# A nanobody against a fibronectin type-III domain

The nanobody covers a face of β-strands and adjoining loops, where threonines lie among aromatic and charged side chains. Its target is a fibronectin type-III domain-containing protein from Periophthalmus magnuspinnatus.

Target sequence: MIHNLTVTGVSTSSMNLSWTKPAGHSSFYTVHWTDGHEPMTETVTETFTGITNLTAGVEYNITVTAVAGDHETKGGGESIAQYTSKYNMQ

Starting nanobody: DVQLVESGGGLVQPGGSLRLSCAYSGSISGIRLLDWYRQAPGKERELVAGIIIIRRTGADSTNYADSVKGRFTISRDSAKNTVYLQMNSLKPEDTAVYYCNAKRLVGIDLYNYWGQGTQVTVSS

A model of the two together, with the target as the first chain:
């Protein structure tokens, strides 16, 4: 499974994510996020990514899962919850 | 509901070349991996080469089994919904049924779709 899933940056419409790869050889990761409505999903090969087009002031649930080099074996996922920033910038 | 049809297998002498094709159709939205696997008699199925579709950058990632690196090349033509495996410098050890595989990402889950397979035989 991946370790230390962390939100490294937040704006009104985006978040930056990072994590530590699991032991063994990972080929890629799936990143899933949702605010309870239409979920979004992406594949990435790095241990970091940005997610965009988010709604301001909303909590997102984010899950990252590693997939091994055989493209079949999934490690356990890690999840985190994070609010986007609000537009109220006073 | 992804259908995959392989073609291009056959008998070839050691050192020869073959090009496998896999046409995919149906519910192809959400496909994020296009892979070639192979299974030799008495052996477990193994990943040979794969394409990981990376929408964020548009630069797909490819990977290969160590046993085929430098000899095999995976590619795709998205206009034709087709993935290819160019196999050069073929060896008797490459003899296997080759399967095309597509994986759809739905939420956190990867759903697998398999073709029927095509036989490749490398023999003098």
């Amino acid at each position: 499974m991946i370790h230390n899933l962390t939100v490294t940056g937040v704006s009104t419409s985006s978040m930056n994510l990072s994590w530590t790869k699991p032991a063994g050889h990972s080929s890629f990761y799936t990143v899933h996020w949702t605010d309870g409505h239409e979920p979004m999903t992406e594949t990435v090969t790095e241990t970091f990514t940005g997610i965009t087009n988010l709604t301001a002031g909303v909590e997102y649930n984010i899950t990252v899962t590693a997939v091994a080099g055989d493209h079949e074996t999934k490690g356990g996922g890690e999840s985190i919850a994070q609010y986007t920033s609000k537009y109220n910038m006073q | 509901d992804v259908q995959l049809v392989e073609s291009g297998g056959g008998l070839v002498q050691p050192g020869g070349s073959l090009r496998l094709s896999c046409a995919y159709s149906g519910s192809i939205s959400g496909i994020r991996l296009l892979d070639w696997y192979r299974q030799a008699p008495g052996k477990e199925r193994e990943l040979v080469a794969g394409i990981i579709i990376i929408r964020r950058t548009g630069a797909d990632s490819t990977n290969y089994a160590d046993s085929v690196k430098g000899r095999f090349t995976i590619s795709r033509d998205s206009a034709k919904n087709t993935v290819y495996l160019q196999m050069n410098s073929l060896k008797p050890e490459d003899t296997a049924v080759y399967y095309c595989n597509a994986k759809r990402l739905v939420g956190i889950d990867l759903y697998n779709y398999w073709g029927q397979g095509t036989q490749v035989t490398v023999s003098s």

All structures and outcomes here are computed predictions, untested by experiment. Numbering is sequential along each chain. Each step mutates the best nanobody so far, called the parent sequence, and is compared with it.

## 1. G107Q

Gly107 in the binder's CDR3 only grazes target His32 and Thr41. The predicted effect of G107Q on binding is unfavorable. Gln107 rests against His32 and makes a backbone hydrogen bond to Thr41, but the loop may need glycine's flexibility more. Glycine stays.

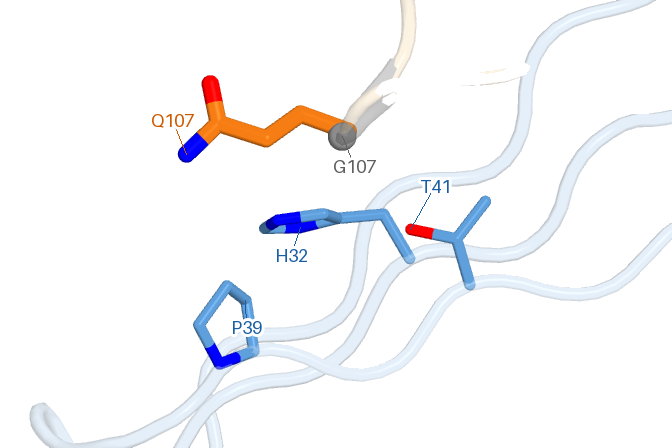
G107Q near target His32, Pro39 and Thr41, with the old side chain gray, the new one orange and target residues blue. Dashes in these pictures mark polar contacts in a single prediction; some don't hold up in repeat predictions, and the text doesn't count them.

## 2. L33I

Leu33 in CDR1 packs against target Phe28 and His71. With L33I in the binder, predicted affinity rises. Ile33 retains only Phe28, while binder Ile52 gains target Thr45 and binder Asp109 loses its salt bridge to target Lys74. The β-branched side chain may seat neighboring loops better. L33I is carried forward.

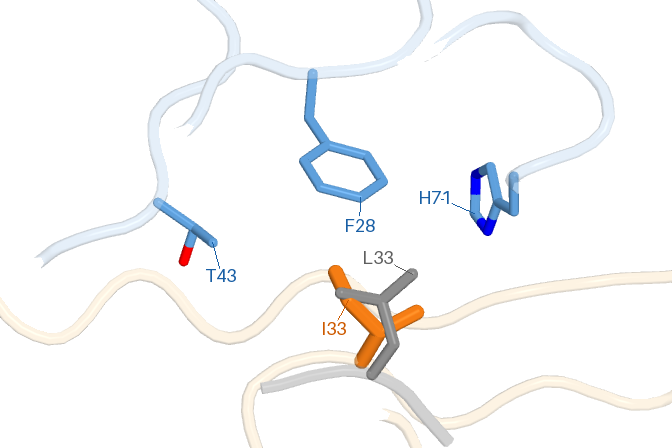
L33I with target Phe28, Thr43 and His71.

## 3. R55Q+L105N

Arg55 in CDR2 forms a salt bridge with target Glu42, and Leu105 in CDR3 lies against target Thr30, Thr41 and Glu42. Edited by R55Q+L105N, the binder is expected to bind less strongly. Gln55 finds no stable partner, and Asn105 merely brushes Thr41 and Thr43. The lost charge pair is a plausible cause, though neither mutation is tested alone. Both are dropped.

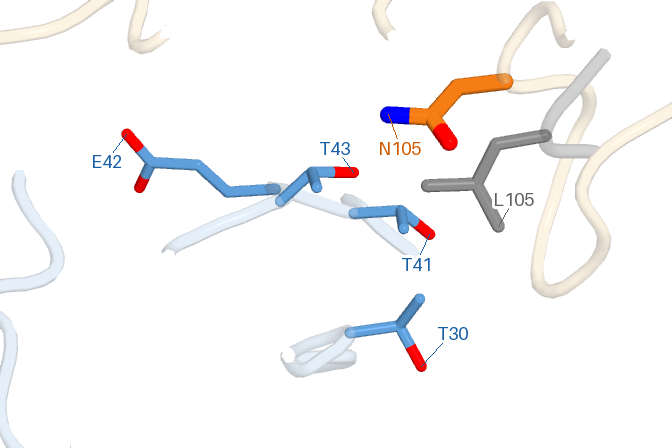
L105N with target Thr30, Thr41, Glu42 and Thr43.

## 4. K103T

Lys103 in CDR3 lies against target His71. The prediction is that K103T greatly weakens binding. No reliable binding mode emerges, perhaps because threonine is too short to replace lysine's long aliphatic stem beside the ring. Lysine stays.

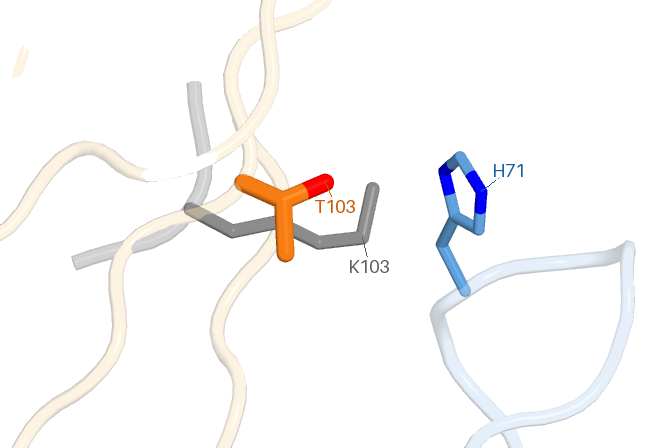
K103T with target His71.

## 5. I53T

Ile53 in CDR2 hydrogen-bonds through its backbone to target Thr43. When I53T enters the parent sequence, predicted binding declines sharply. The bond survives, but binder Ile54 loses target Val44 and binder Asn63 loses target Ser27, despite gains in CDR3. Isoleucine's hydrophobic bulk may support the shape of CDR2, and it is retained.

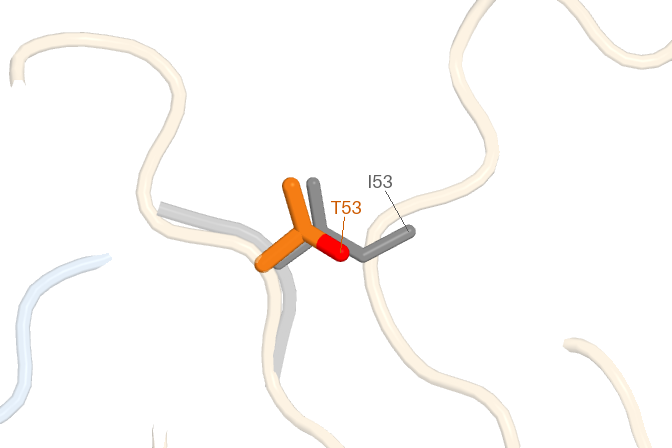
I53T, with no target residue close enough to be drawn.

## 6. I108Q

Ile108 in CDR3 packs against target His32. The computed effect of I108Q on binding is neutral. Gln108 keeps His32, reaches Thr63 and makes a backbone hydrogen bond to Lys74. These additions may only offset the loss of hydrophobic character, and the parent sequence stands.

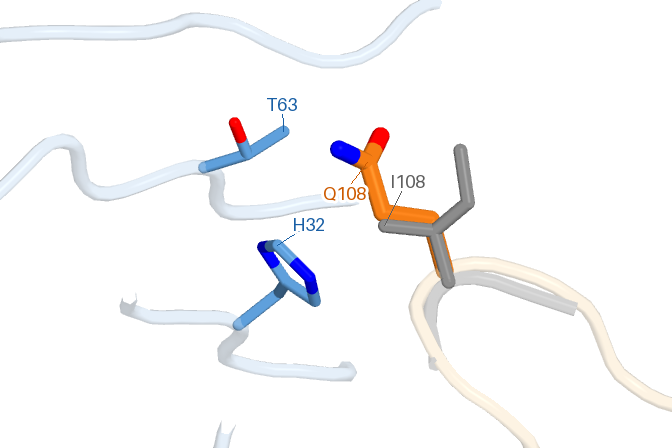
I108Q with target His32 and Thr63.

## 7. L105G

Binder Leu105 covers target Thr30, Thr41 and Glu42. With L105G in place, predicted affinity rises. Gly105 scarcely meets Thr41, but binder Arg32 now hydrogen-bonds to that residue's backbone, and binder Leu110 reaches Thr30. Removing the side chain probably lets these neighbors settle onto the strands. L105G joins the parent sequence.

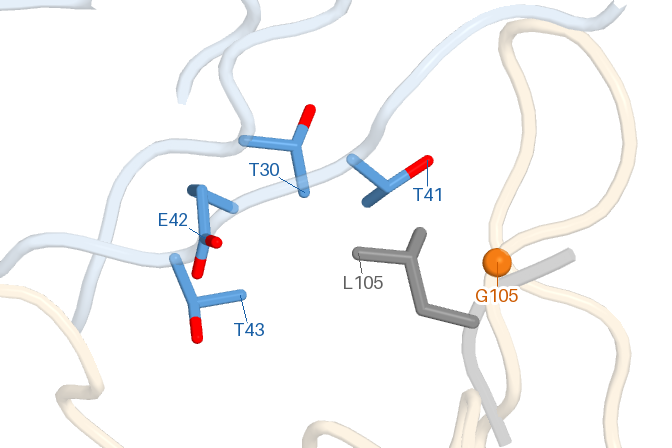
L105G with target Thr30, Thr41, Glu42 and Thr43.

## 8. L110M

Leu110 in CDR3 spans target Phe28 and Thr30. Carrying L110M, the binder is expected to bind less strongly. Met110 holds Thr30 but loses Phe28, suggesting that branched leucine fits against the aromatic ring better than a linear, flexible chain. Leucine stays.

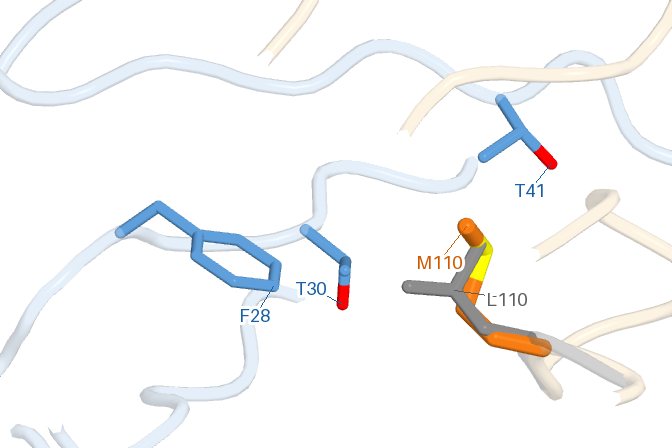
L110M with target Phe28, Thr30 and Thr41.

## 9. G105L+D109K

In CDR3, Gly105 lightly touches target Thr41, and Asp109 again pairs with target Lys74. G105L+D109K is predicted to weaken binding severely, and the complex has no dependable arrangement. Restoring leucine undoes step 7, but earlier leucine-bearing designs still dock in the models. The further damage therefore probably comes from placing a positive charge opposite Lys74. Neither mutation is kept.

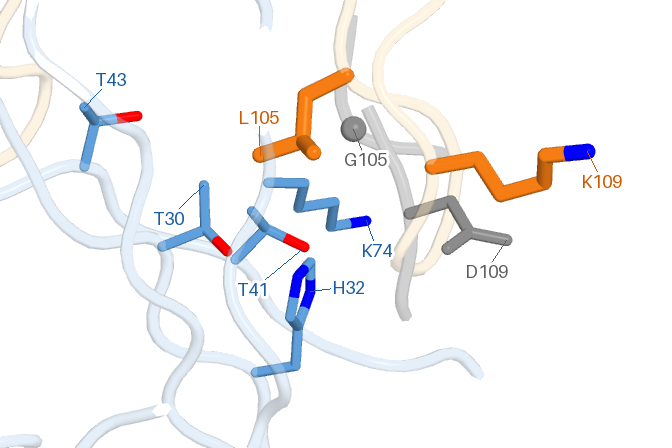
G105L+D109K with target Thr30, His32, Thr41, Thr43 and Lys74.

## 10. I108P

Binder Ile108 now both packs against target His32 and makes a backbone hydrogen bond to it. On introducing I108P, modelled binding declines. Pro108 preserves the packing but loses the bond. Proline has no amide hydrogen and constrains the backbone, and either property could be responsible. The mutation is discarded.

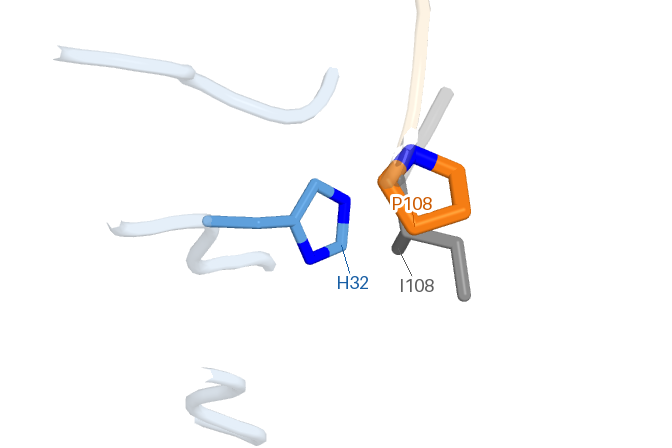
I108P with target His32.

## 11. G50A

Gly50 in CDR2 sits at the edge of contact with target His71. The predicted effect of G50A on binding is strongly unfavorable. Ala50 makes equally little contact, yet binder Asp35 loses its packing on His71, Asn63 its hydrogen bond to that residue, and Arg32 its salt bridge to target Glu42. Even a methyl group seems to crowd the histidine's site. Glycine stays.

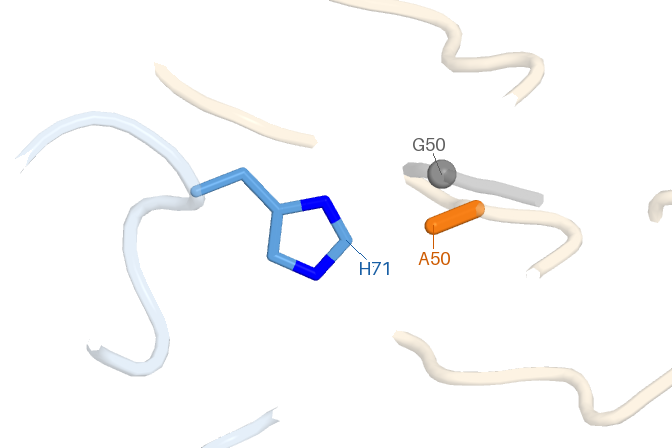
G50A with target His71.

## 12. R56Y+I108F

Arg56 in CDR2 forms a salt bridge with target Glu46, while Ile108 in CDR3 engages target His32. With R56Y+I108F in the binder, predicted affinity rises. Tyr56 gives up the charge pair to lie across target Phe48, Thr49 and Gly50, and Phe108 covers His32, Thr34 and Pro39. Broad rings plausibly suit these patches at opposite edges of the site, although their contributions cannot be separated. Both are carried forward.

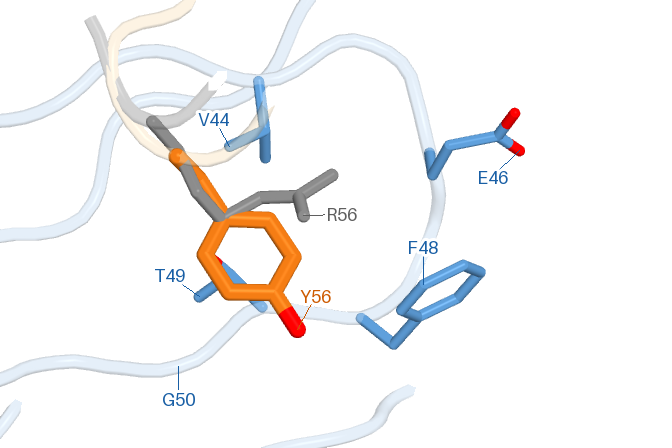
R56Y with target Val44, Glu46, Phe48, Thr49 and Gly50.

## 13. I54Y

Ile54 in CDR2 rests on target Val44 and Thr45. Edited by I54Y, the binder is expected to bind far less strongly. Tyr54 keeps both contacts and adds hydrogen bonds to Thr45 and Glu46, but binder Tyr56 loses its whole patch. The larger ring appears to displace its neighbor, at a cost the new bonds cannot repay. Isoleucine stays.

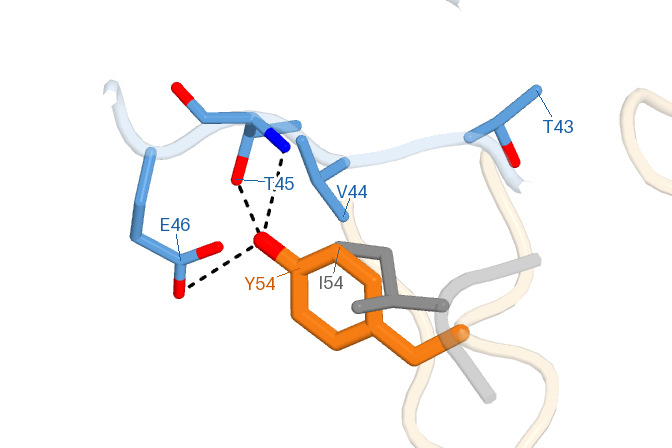
I54Y with target Thr43, Val44, Thr45 and Glu46.

## 14. F108H

Binder Phe108 covers target His32, Thr34 and Pro39. The prediction is that F108H greatly weakens binding. His108 makes a backbone hydrogen bond to His32 but packs only against Pro39, and distant CDR2 loses contact with target Val44, Phe48 and Thr49. The smaller, more polar ring may anchor this edge poorly and let the binder shift. Phenylalanine stays.

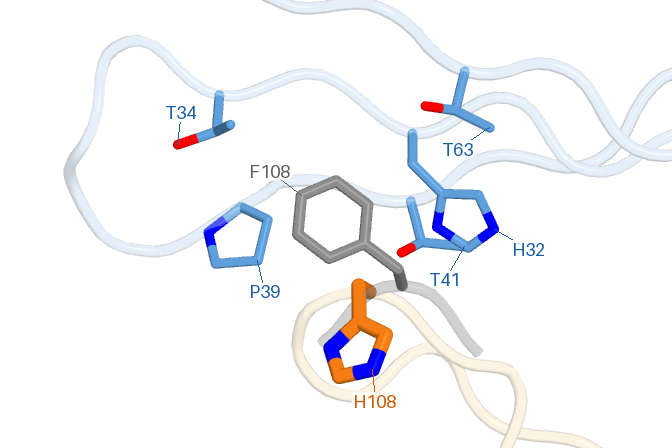
F108H with target His32, Thr34, Pro39, Thr41 and Thr63.

## 15. D35Y

Asp35 in CDR1 touches and hydrogen-bonds to target His71. When D35Y enters the parent sequence, predicted binding declines steeply, leaving no credible docked structure. Tyrosine removes the carboxylate partner and probably overfills the space around the histidine. Aspartate is retained.

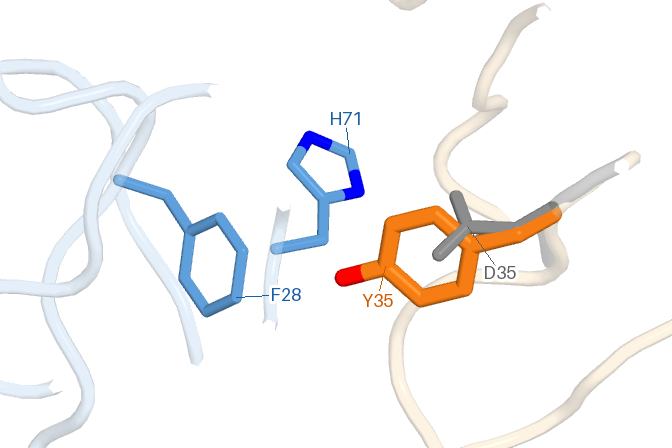
D35Y laid onto the earlier design's pose, with target Phe28 and His71.

## 16. I53N

Binder Ile53 still makes its backbone hydrogen bond to target Thr43. The computed effect of I53N on binding is strongly unfavorable, and the variant cannot be placed with confidence. As with threonine, a polar replacement may deprive CDR2 of internal hydrophobic support. Isoleucine stays.

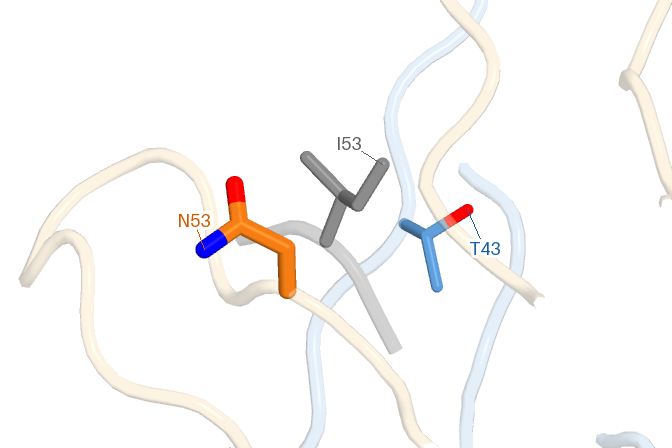
I53N with target Thr43.

## 17. I52L

Ile52 in CDR2 contacts target Phe28, Thr45 and His71. With I52L in the binder, predicted affinity falls sharply. Leu52 keeps only Phe28. In the framework, Tyr37 trades its hydrogen bond to the target's Asp70 backbone for one to Glu72, and Arg45 loses its salt bridge to Glu72. Moving the side chain's branch point apparently disturbs the wider fit. The mutation is dropped.

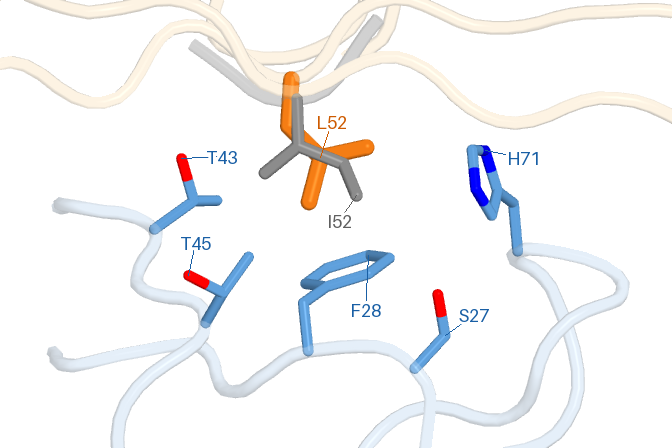
I52L with target Ser27, Phe28, Thr43, Thr45 and His71.

## What the target wants

The best design comes from step 12 and carries L33I+R56Y+L105G+I108F. It has a confidently modelled interface and is predicted to bind far better than the starting nanobody.

Final nanobody: DVQLVESGGGLVQPGGSLRLSCAYSGSISGIRILDWYRQAPGKERELVAGIIIIRYTGADSTNYADSVKGRFTISRDSAKNTVYLQMNSLKPEDTAVYYCNAKRGVGFDLYNYWGQGTQVTVSS

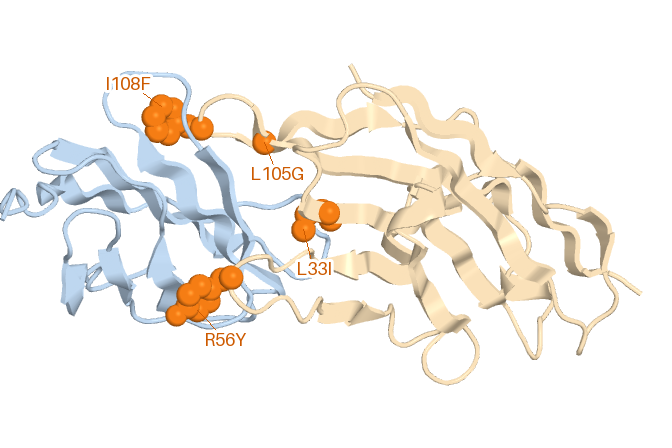
The final complex, with the target pale blue, the binder pale orange and side chains that differ from the start as orange spheres.

The predictions favor a closely fitted site around target His71, with binder Asp35 and Asn63 supplying hydrogen bonds, Lys103 and Ile52 packing against it, and Gly50 leaving room. Target Phe28 suits the branched hydrophobic side chains of binder Ile33, Ile52 and Leu110. Framework Tyr37, Arg45 and Leu47 hold the target's Asp70–Glu72 loop, though they are never varied here.

Toward the edges, the models favor binder Tyr56 on target Phe48 to Gly50 together with Phe108 on His32, Thr34 and Pro39. They also favor isoleucine at binder positions 53 and 54, and glycine at 105 and 107. Charges are complementary, with binder Arg32 and Arg55 facing target Glu42, and Asp109 facing Lys74.

The predictions argue against added bulk at binder positions 35, 50 and 54, polar residues at 53, proline or histidine at 108, and probably a positive charge at 109. A new hydrogen bond is not enough when it comes at the expense of neighboring contacts.